# Nanobody substitutions at a HigA antidote interface

The target is a HigA family addiction module antidote protein from the Terrabacteria group.

Target sequence: MSTERRLSPIHPGKILNEEFLVPMQVSQYRLAKEMGVDATRIHSIVKGKRAITAETALLLGRFFGNSPGFWMGLQSQYDLEVAQDRLSESYPIGTETDRSGWVQAG

Starting nanobody: QVQLQESGGGLVQAGGSLRLSCAASGSISSDNLMGWYRQAPGKEREFVAAITSRGITNYADSVKGRFTISRDNAKNTVYLQMNSLKPEDTAVYYCAVFDVSSRIRTYWGQGTQVTVSS

The two are predicted to dock like this:
């Protein structure tokens, strides 16, 4: 009965929006324009439908003045947490094969 | 920790100018964003202007063309040049620093009063 569900993975687009764009009141359109990318790329990232690639991380770092590694780190952590959740659902560790714990839970 | 010290507020007649300064001290990374916010009596704090460490700026529509934000990275100091001041600019002005190096941390100044008389 453990509890890997309490902390959903946080997409880096949520961080971009809530911790950068909103506080500085930079629109997604303005960010896209300054980065030289289509506004739909920024929108998709903010909505959590698109990953931050290395190229996007470099452009974000150029605009905000922080390390591209910051953005790549957020993406890497998100990918890891999503994969961990998928593995926990498919391969519950310590629950099968012993015969009893898994069978009891059903 | 980061400490912020604002200065430059005061009383000024409409049409006048003021320059606010905010010096950040303590351990602050070069990866930071600086900004100015203001709060008038009975109103919520609102965004005024922000500047990245590389000099990219953004302004609230109500101050575009009248206010200029700038920074001196060597001194970790942000400035707000306020020209053509109006009575509606009257507020407490707060400096903010967003340290975005590894984990976002936000630091706020104590605020400086700007009063614009008509």

Every structure and outcome here is computed, and none is measured.

## CDR2 and neighbouring CDR1

What does T52I, in the binder's CDR2, do to the starting design?

Predicted affinity rises. Thr52 rests against target Phe64, whereas Ile52 reaches both Phe63 and Phe64, so a larger, nonpolar side chain probably suits this aromatic patch. Binder Ser53 also gains a hydrogen bond to the backbone of target Arg62. Binder Arg54 leaves target Gly65 for the vicinity of Arg62, and binder Asn58 loses contact with target Val26. T52I is carried forward.

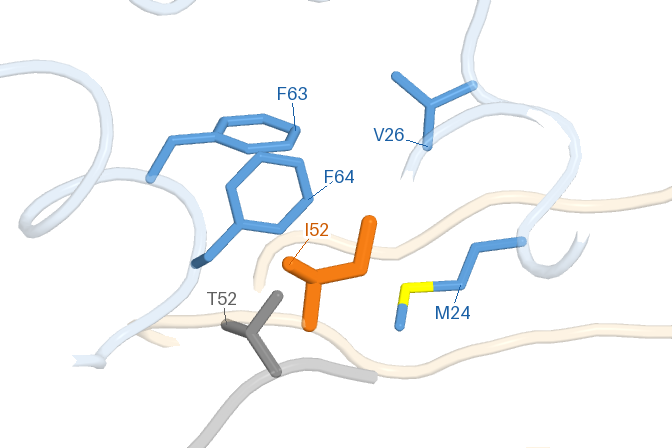
T52I beside target Phe63 and Phe64, with the old side chain gray, the new one orange and target residues blue. Throughout, dashed lines are the polar contacts of just the one model drawn; the text follows the consensus of the predictions, so the two can differ.

How does R54I+T57K, also in CDR2, compare with the best design so far?

Predicted binding is greatly reduced, and the pair is dropped. Binder Arg54 lies against the like-charged target Arg62, and the backbone of binder Thr57 hydrogen-bonds to target Arg30. A lysine might be repelled by Arg30, but this design cannot be placed reliably, and neither substitution is tested alone.

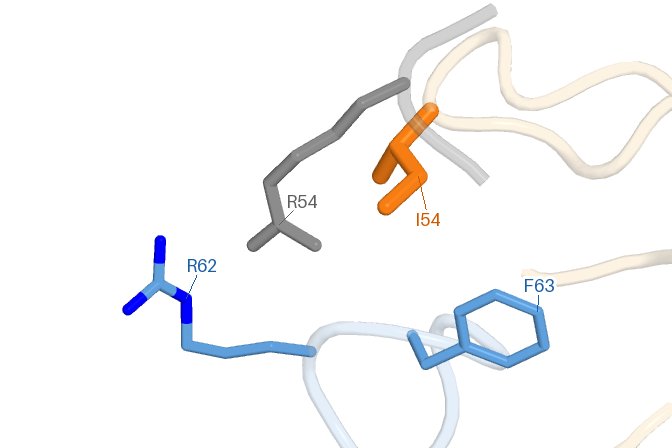
R54I laid onto the earlier design's pose, near target Arg62 and Phe63.

What follows from S53I in the same loop?

Predicted affinity falls steeply, so binder Ser53 stays. Serine bonds to the backbone of target Arg62 and touches Phe64. Isoleucine has no hydroxyl and needs more room, either of which could matter, though its own contacts are uncertain.

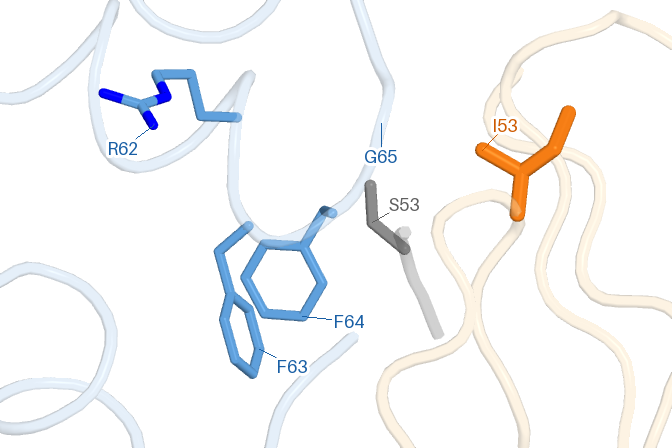
S53I overlaid on the earlier pose, with target Arg62 through Gly65.

What happens with R54M alone?

Predicted binding is much reduced, and binder Arg54 is retained. Methionine removes a positive charge next to target Arg62, which might seem helpful, yet no dependable binding arrangement emerges. The contacts do not explain this result.

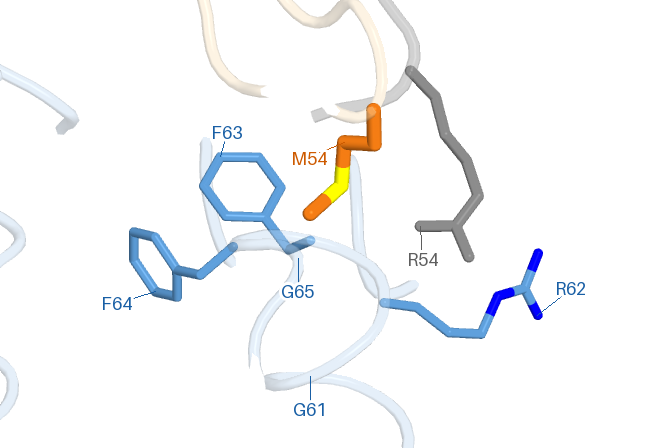
R54M superimposed on the earlier pose, with target Gly61 through Gly65.

How does L33M+I52P, spanning CDR1 and CDR2, fare?

There is a large fall in predicted affinity, and neither substitution is kept. Binder Leu33 contacts target Met24 and Phe64, while binder Ile52 covers target Phe63 and Phe64. The new interface is unresolved. Proline may distort CDR2 or the longer methionine may fit poorly, but their effects cannot be separated.

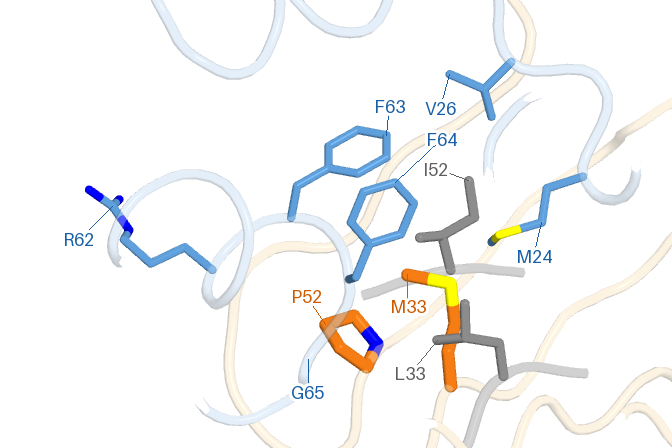
L33M+I52P with target Met24, Phe63 and Phe64.

## CDR3 and the loops beside it

What is the effect of V100A in CDR3?

Predicted binding is sharply reduced, so valine remains. Binder Val100 nestles against target Phe20 and Asn66, and its backbone hydrogen-bonds to Asn66. Alanine keeps only the Phe20 contact, suggesting that valine's bulk also helps position the backbone for that bond.

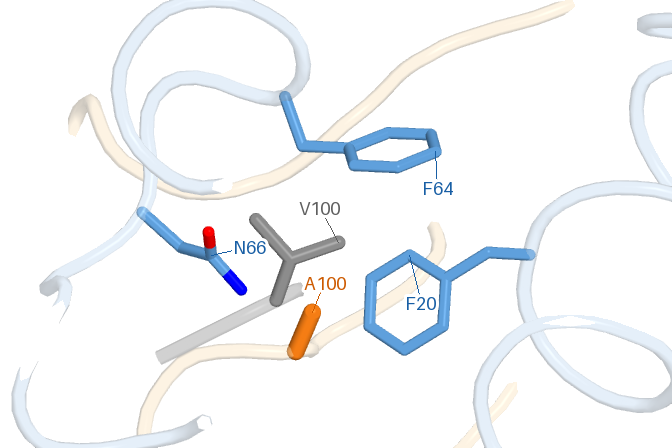
V100A with target Phe20, Phe64 and Asn66.

What does the isomer swap I104L do in CDR3?

Predicted affinity falls a long way, and the swap is discarded. Binder Ile104 leans on target Glu19, while the leucine design has no trustworthy placement. Since the two side chains are equal in size, the position of the branch may be what counts.

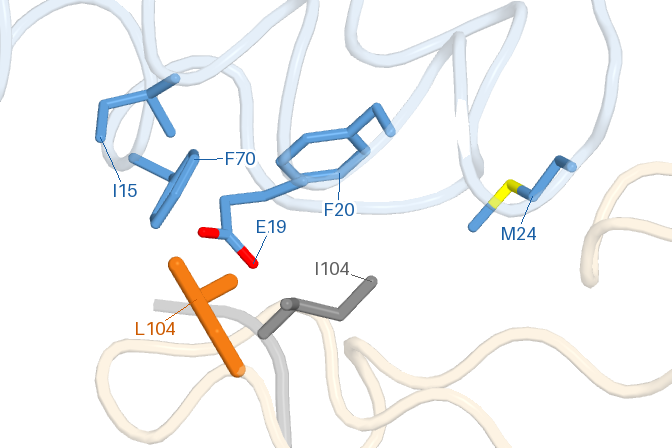
I104L with target Glu19, Phe20 and Phe70.

Back in CDR2, how does S53R turn out?

Predicted binding is heavily reduced, and serine is kept. Arginine's contacts cannot be assigned, but it replaces the small residue bonded to the backbone of target Arg62. With isoleucine also disfavored, crowding or loss of the hydroxyl is a likelier shared cause than charge.

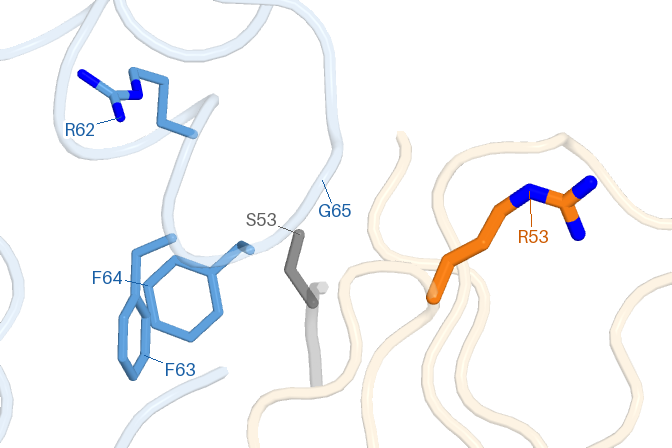
S53R laid onto the earlier pose, beside target Arg62 through Gly65.

What comes of F98V+V100A in CDR3?

Predicted affinity falls markedly, and the pair is set aside. Binder Phe98 covers target Pro23 and Met24, and binder Val100 meets target Phe20 and Asn66. Shrinking both leaves no credible model of the complex. V100A is already costly alone, so this says little about F98V.

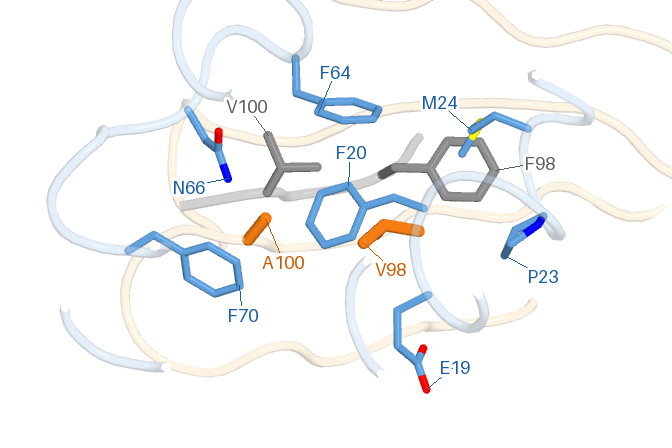
F98V+V100A with target Phe20, Pro23, Met24 and Asn66.

And what of L33M+V100L?

This design shows a large reduction in predicted binding and is not adopted. Binder Leu33 sits on target Met24 and Phe64, and binder Val100 on target Phe20 and Asn66. Longer side chains may overfill these sites, but the new geometry is uncertain and neither substitution is isolated.

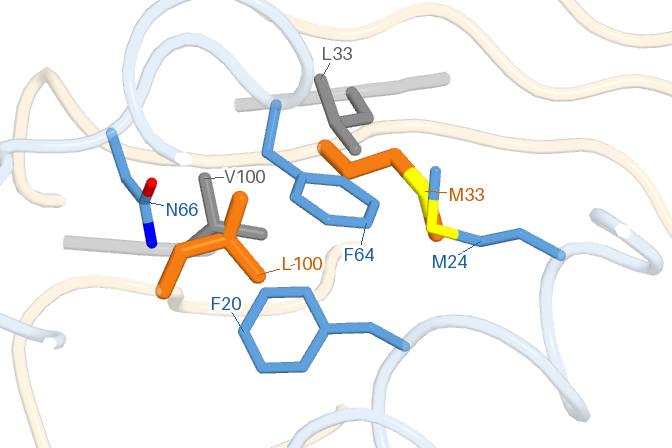
L33M+V100L with target Phe20, Met24, Phe64 and Asn66.

What happens when F98K puts a charge into CDR3?

Predicted binding is improved. Binder Phe98 makes nonpolar contact with target Pro23 and Met24, whereas Lys98 forms a salt bridge with target Glu19 and a hydrogen bond to its backbone. Binder Leu33 also gains contact with target Phe20. Pairing a long, positive side chain with the acid appears to outweigh the lost ring packing. F98K joins T52I in the best design so far.

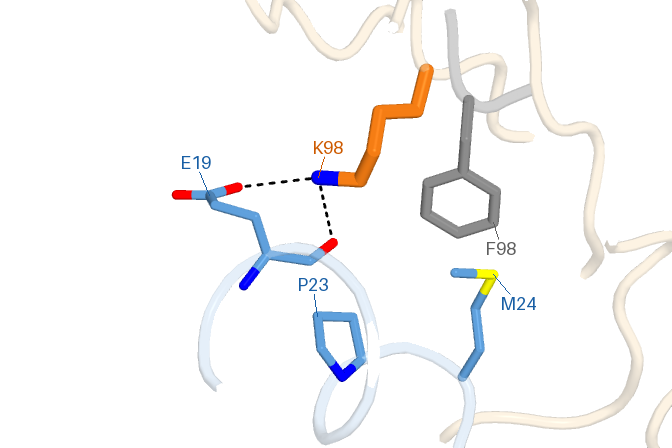
F98K with target Glu19, Pro23 and Met24.

## CDR1 at target Phe20 and Met24

How does the binder respond to L33S?

Its predicted affinity falls, and the substitution is left behind. Binder Leu33 lies across target Phe20 and Met24, but serine only grazes Met24. Although binder Ile52 picks up a Met24 contact, a small polar residue probably covers too little of this hydrophobic surface.

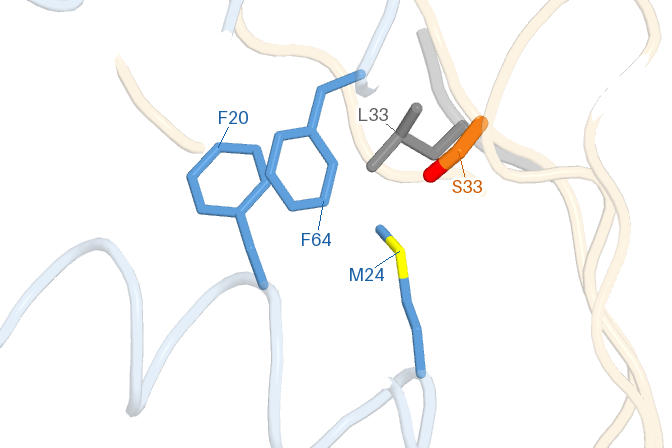
L33S with target Phe20, Met24 and Phe64.

What does L33I+S102G, in CDR1 and CDR3, bring?

Predicted affinity rises, and both substitutions are carried forward. Binder Ile33 meets target Phe20 and Met24 as leucine does, and binder position 102 only brushes target Phe70 as either serine or glycine. These contacts do not account for the gain, and neither substitution can be credited alone.

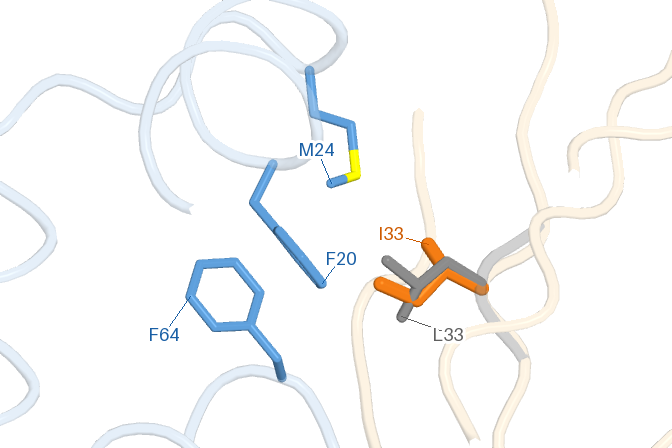
L33I with target Phe20, Met24 and Phe64.

## CDR2 along target Met24 and Phe64

How does N58H in CDR2 compare with the best design so far?

Predicted binding is strongly reduced, so binder Asn58 stays. Asparagine hydrogen-bonds to target Arg30 and the backbones of Met24 and Gln25, and touches Val26. Histidine keeps all of these and adds packing against Gln25. The loss is unexplained by the contacts, a reminder that an added contact need not mean a better design.

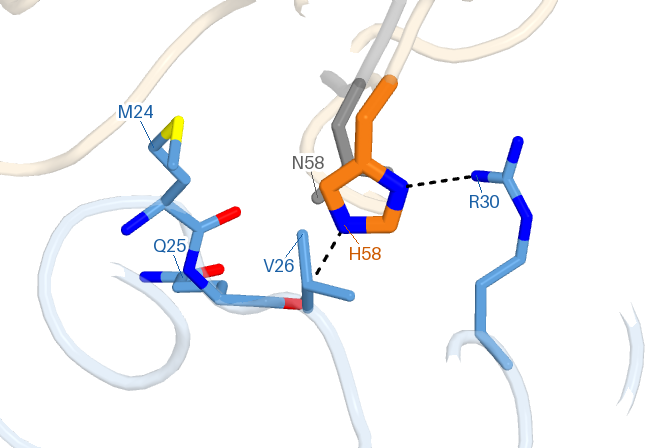
N58H with target Met24, Gln25, Val26 and Arg30.

What results from A50N+V100I, in CDR2 and CDR3?

A steep fall in predicted affinity rules out the pair. Binder Ala50 abuts target Met24, and binder Val100 fits against target Phe20 and Asn66. Both replacements add bulk, and asparagine adds polarity beside a methionine. Either could interfere, but there is no reliable complex to inspect.

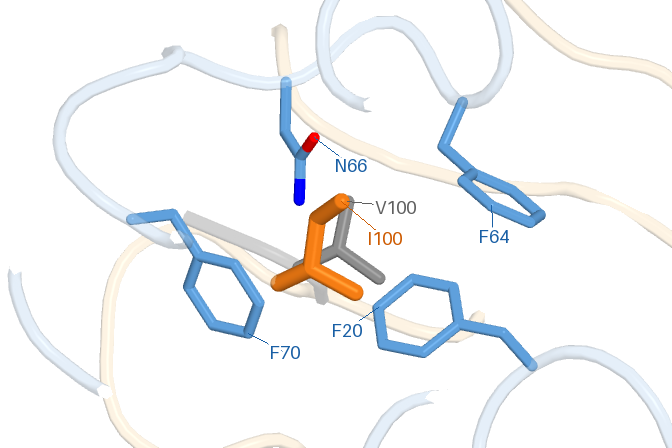
V100I overlaid on the earlier pose, with target Phe20 and Asn66.

What does I52N do in CDR2?

Predicted binding is greatly reduced, and isoleucine is retained. Binder Ile52 presses on target Phe63 and Phe64. Asparagine keeps the Phe64 contact but trades packing on Phe63 for a hydrogen bond to its backbone. Binder Ser53 loses its own bond to that backbone and its Phe64 contact, while binder Arg54 gains contact with target Gly65. As the comparison with threonine also suggests, this site seems to prefer nonpolar bulk.

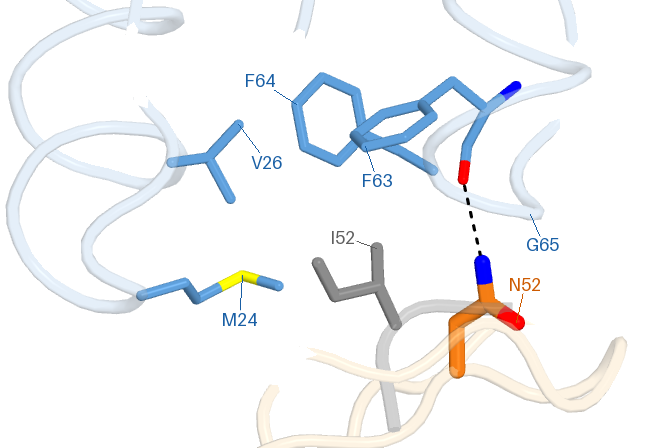
I52N with target Phe63, Phe64 and Gly65.

## The whole interface

The best design overall is L33I+T52I+F98K+S102G. Its predicted binding is greatly improved over the start, and its interface is modelled with confidence.

Final sequence: QVQLQESGGGLVQAGGSLRLSCAASGSISSDNIMGWYRQAPGKEREFVAAIISRGITNYADSVKGRFTISRDNAKNTVYLQMNSLKPEDTAVYYCAVKDVSGRIRTYWGQGTQVTVSS

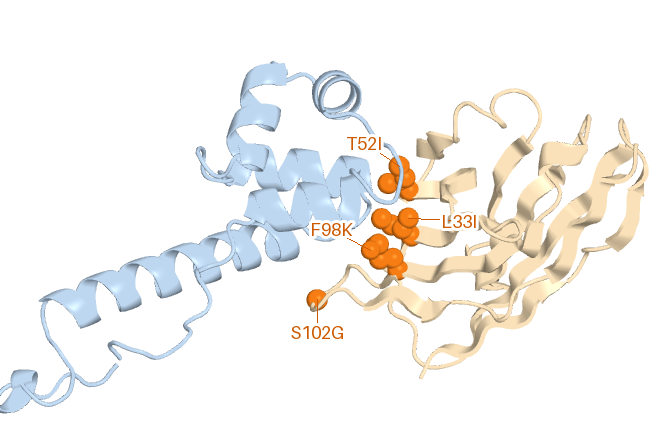
The final complex, with the target pale blue, the binder pale orange and the side chains that differ from the start as orange spheres.

The predictions favor a binder that covers the target's Phe20, Met24, Phe63 and Phe64 with branched, nonpolar side chains: isoleucine at binder positions 52 and 104, isoleucine or leucine at 33, and valine at 100. Binder Tyr37, Phe47, Ala50 and Ile56 add contacts, though none is varied alone.

Around that patch, they favor specific polar partners: binder Lys98 for target Glu19, a small Ser53 for the target backbone near Phe63, and Asn58 for target Arg30 and the backbone of Met24 and Gln25. They also favor keeping binder Arg54, although its role is unclear.

In the binder, they argue against polar residues at 33 and 52, bulky ones at 53, and trimming 100 to alanine. Even the conservative-looking I104L and N58H bring large predicted losses, so this target appears to select for side-chain shape as well as chemistry.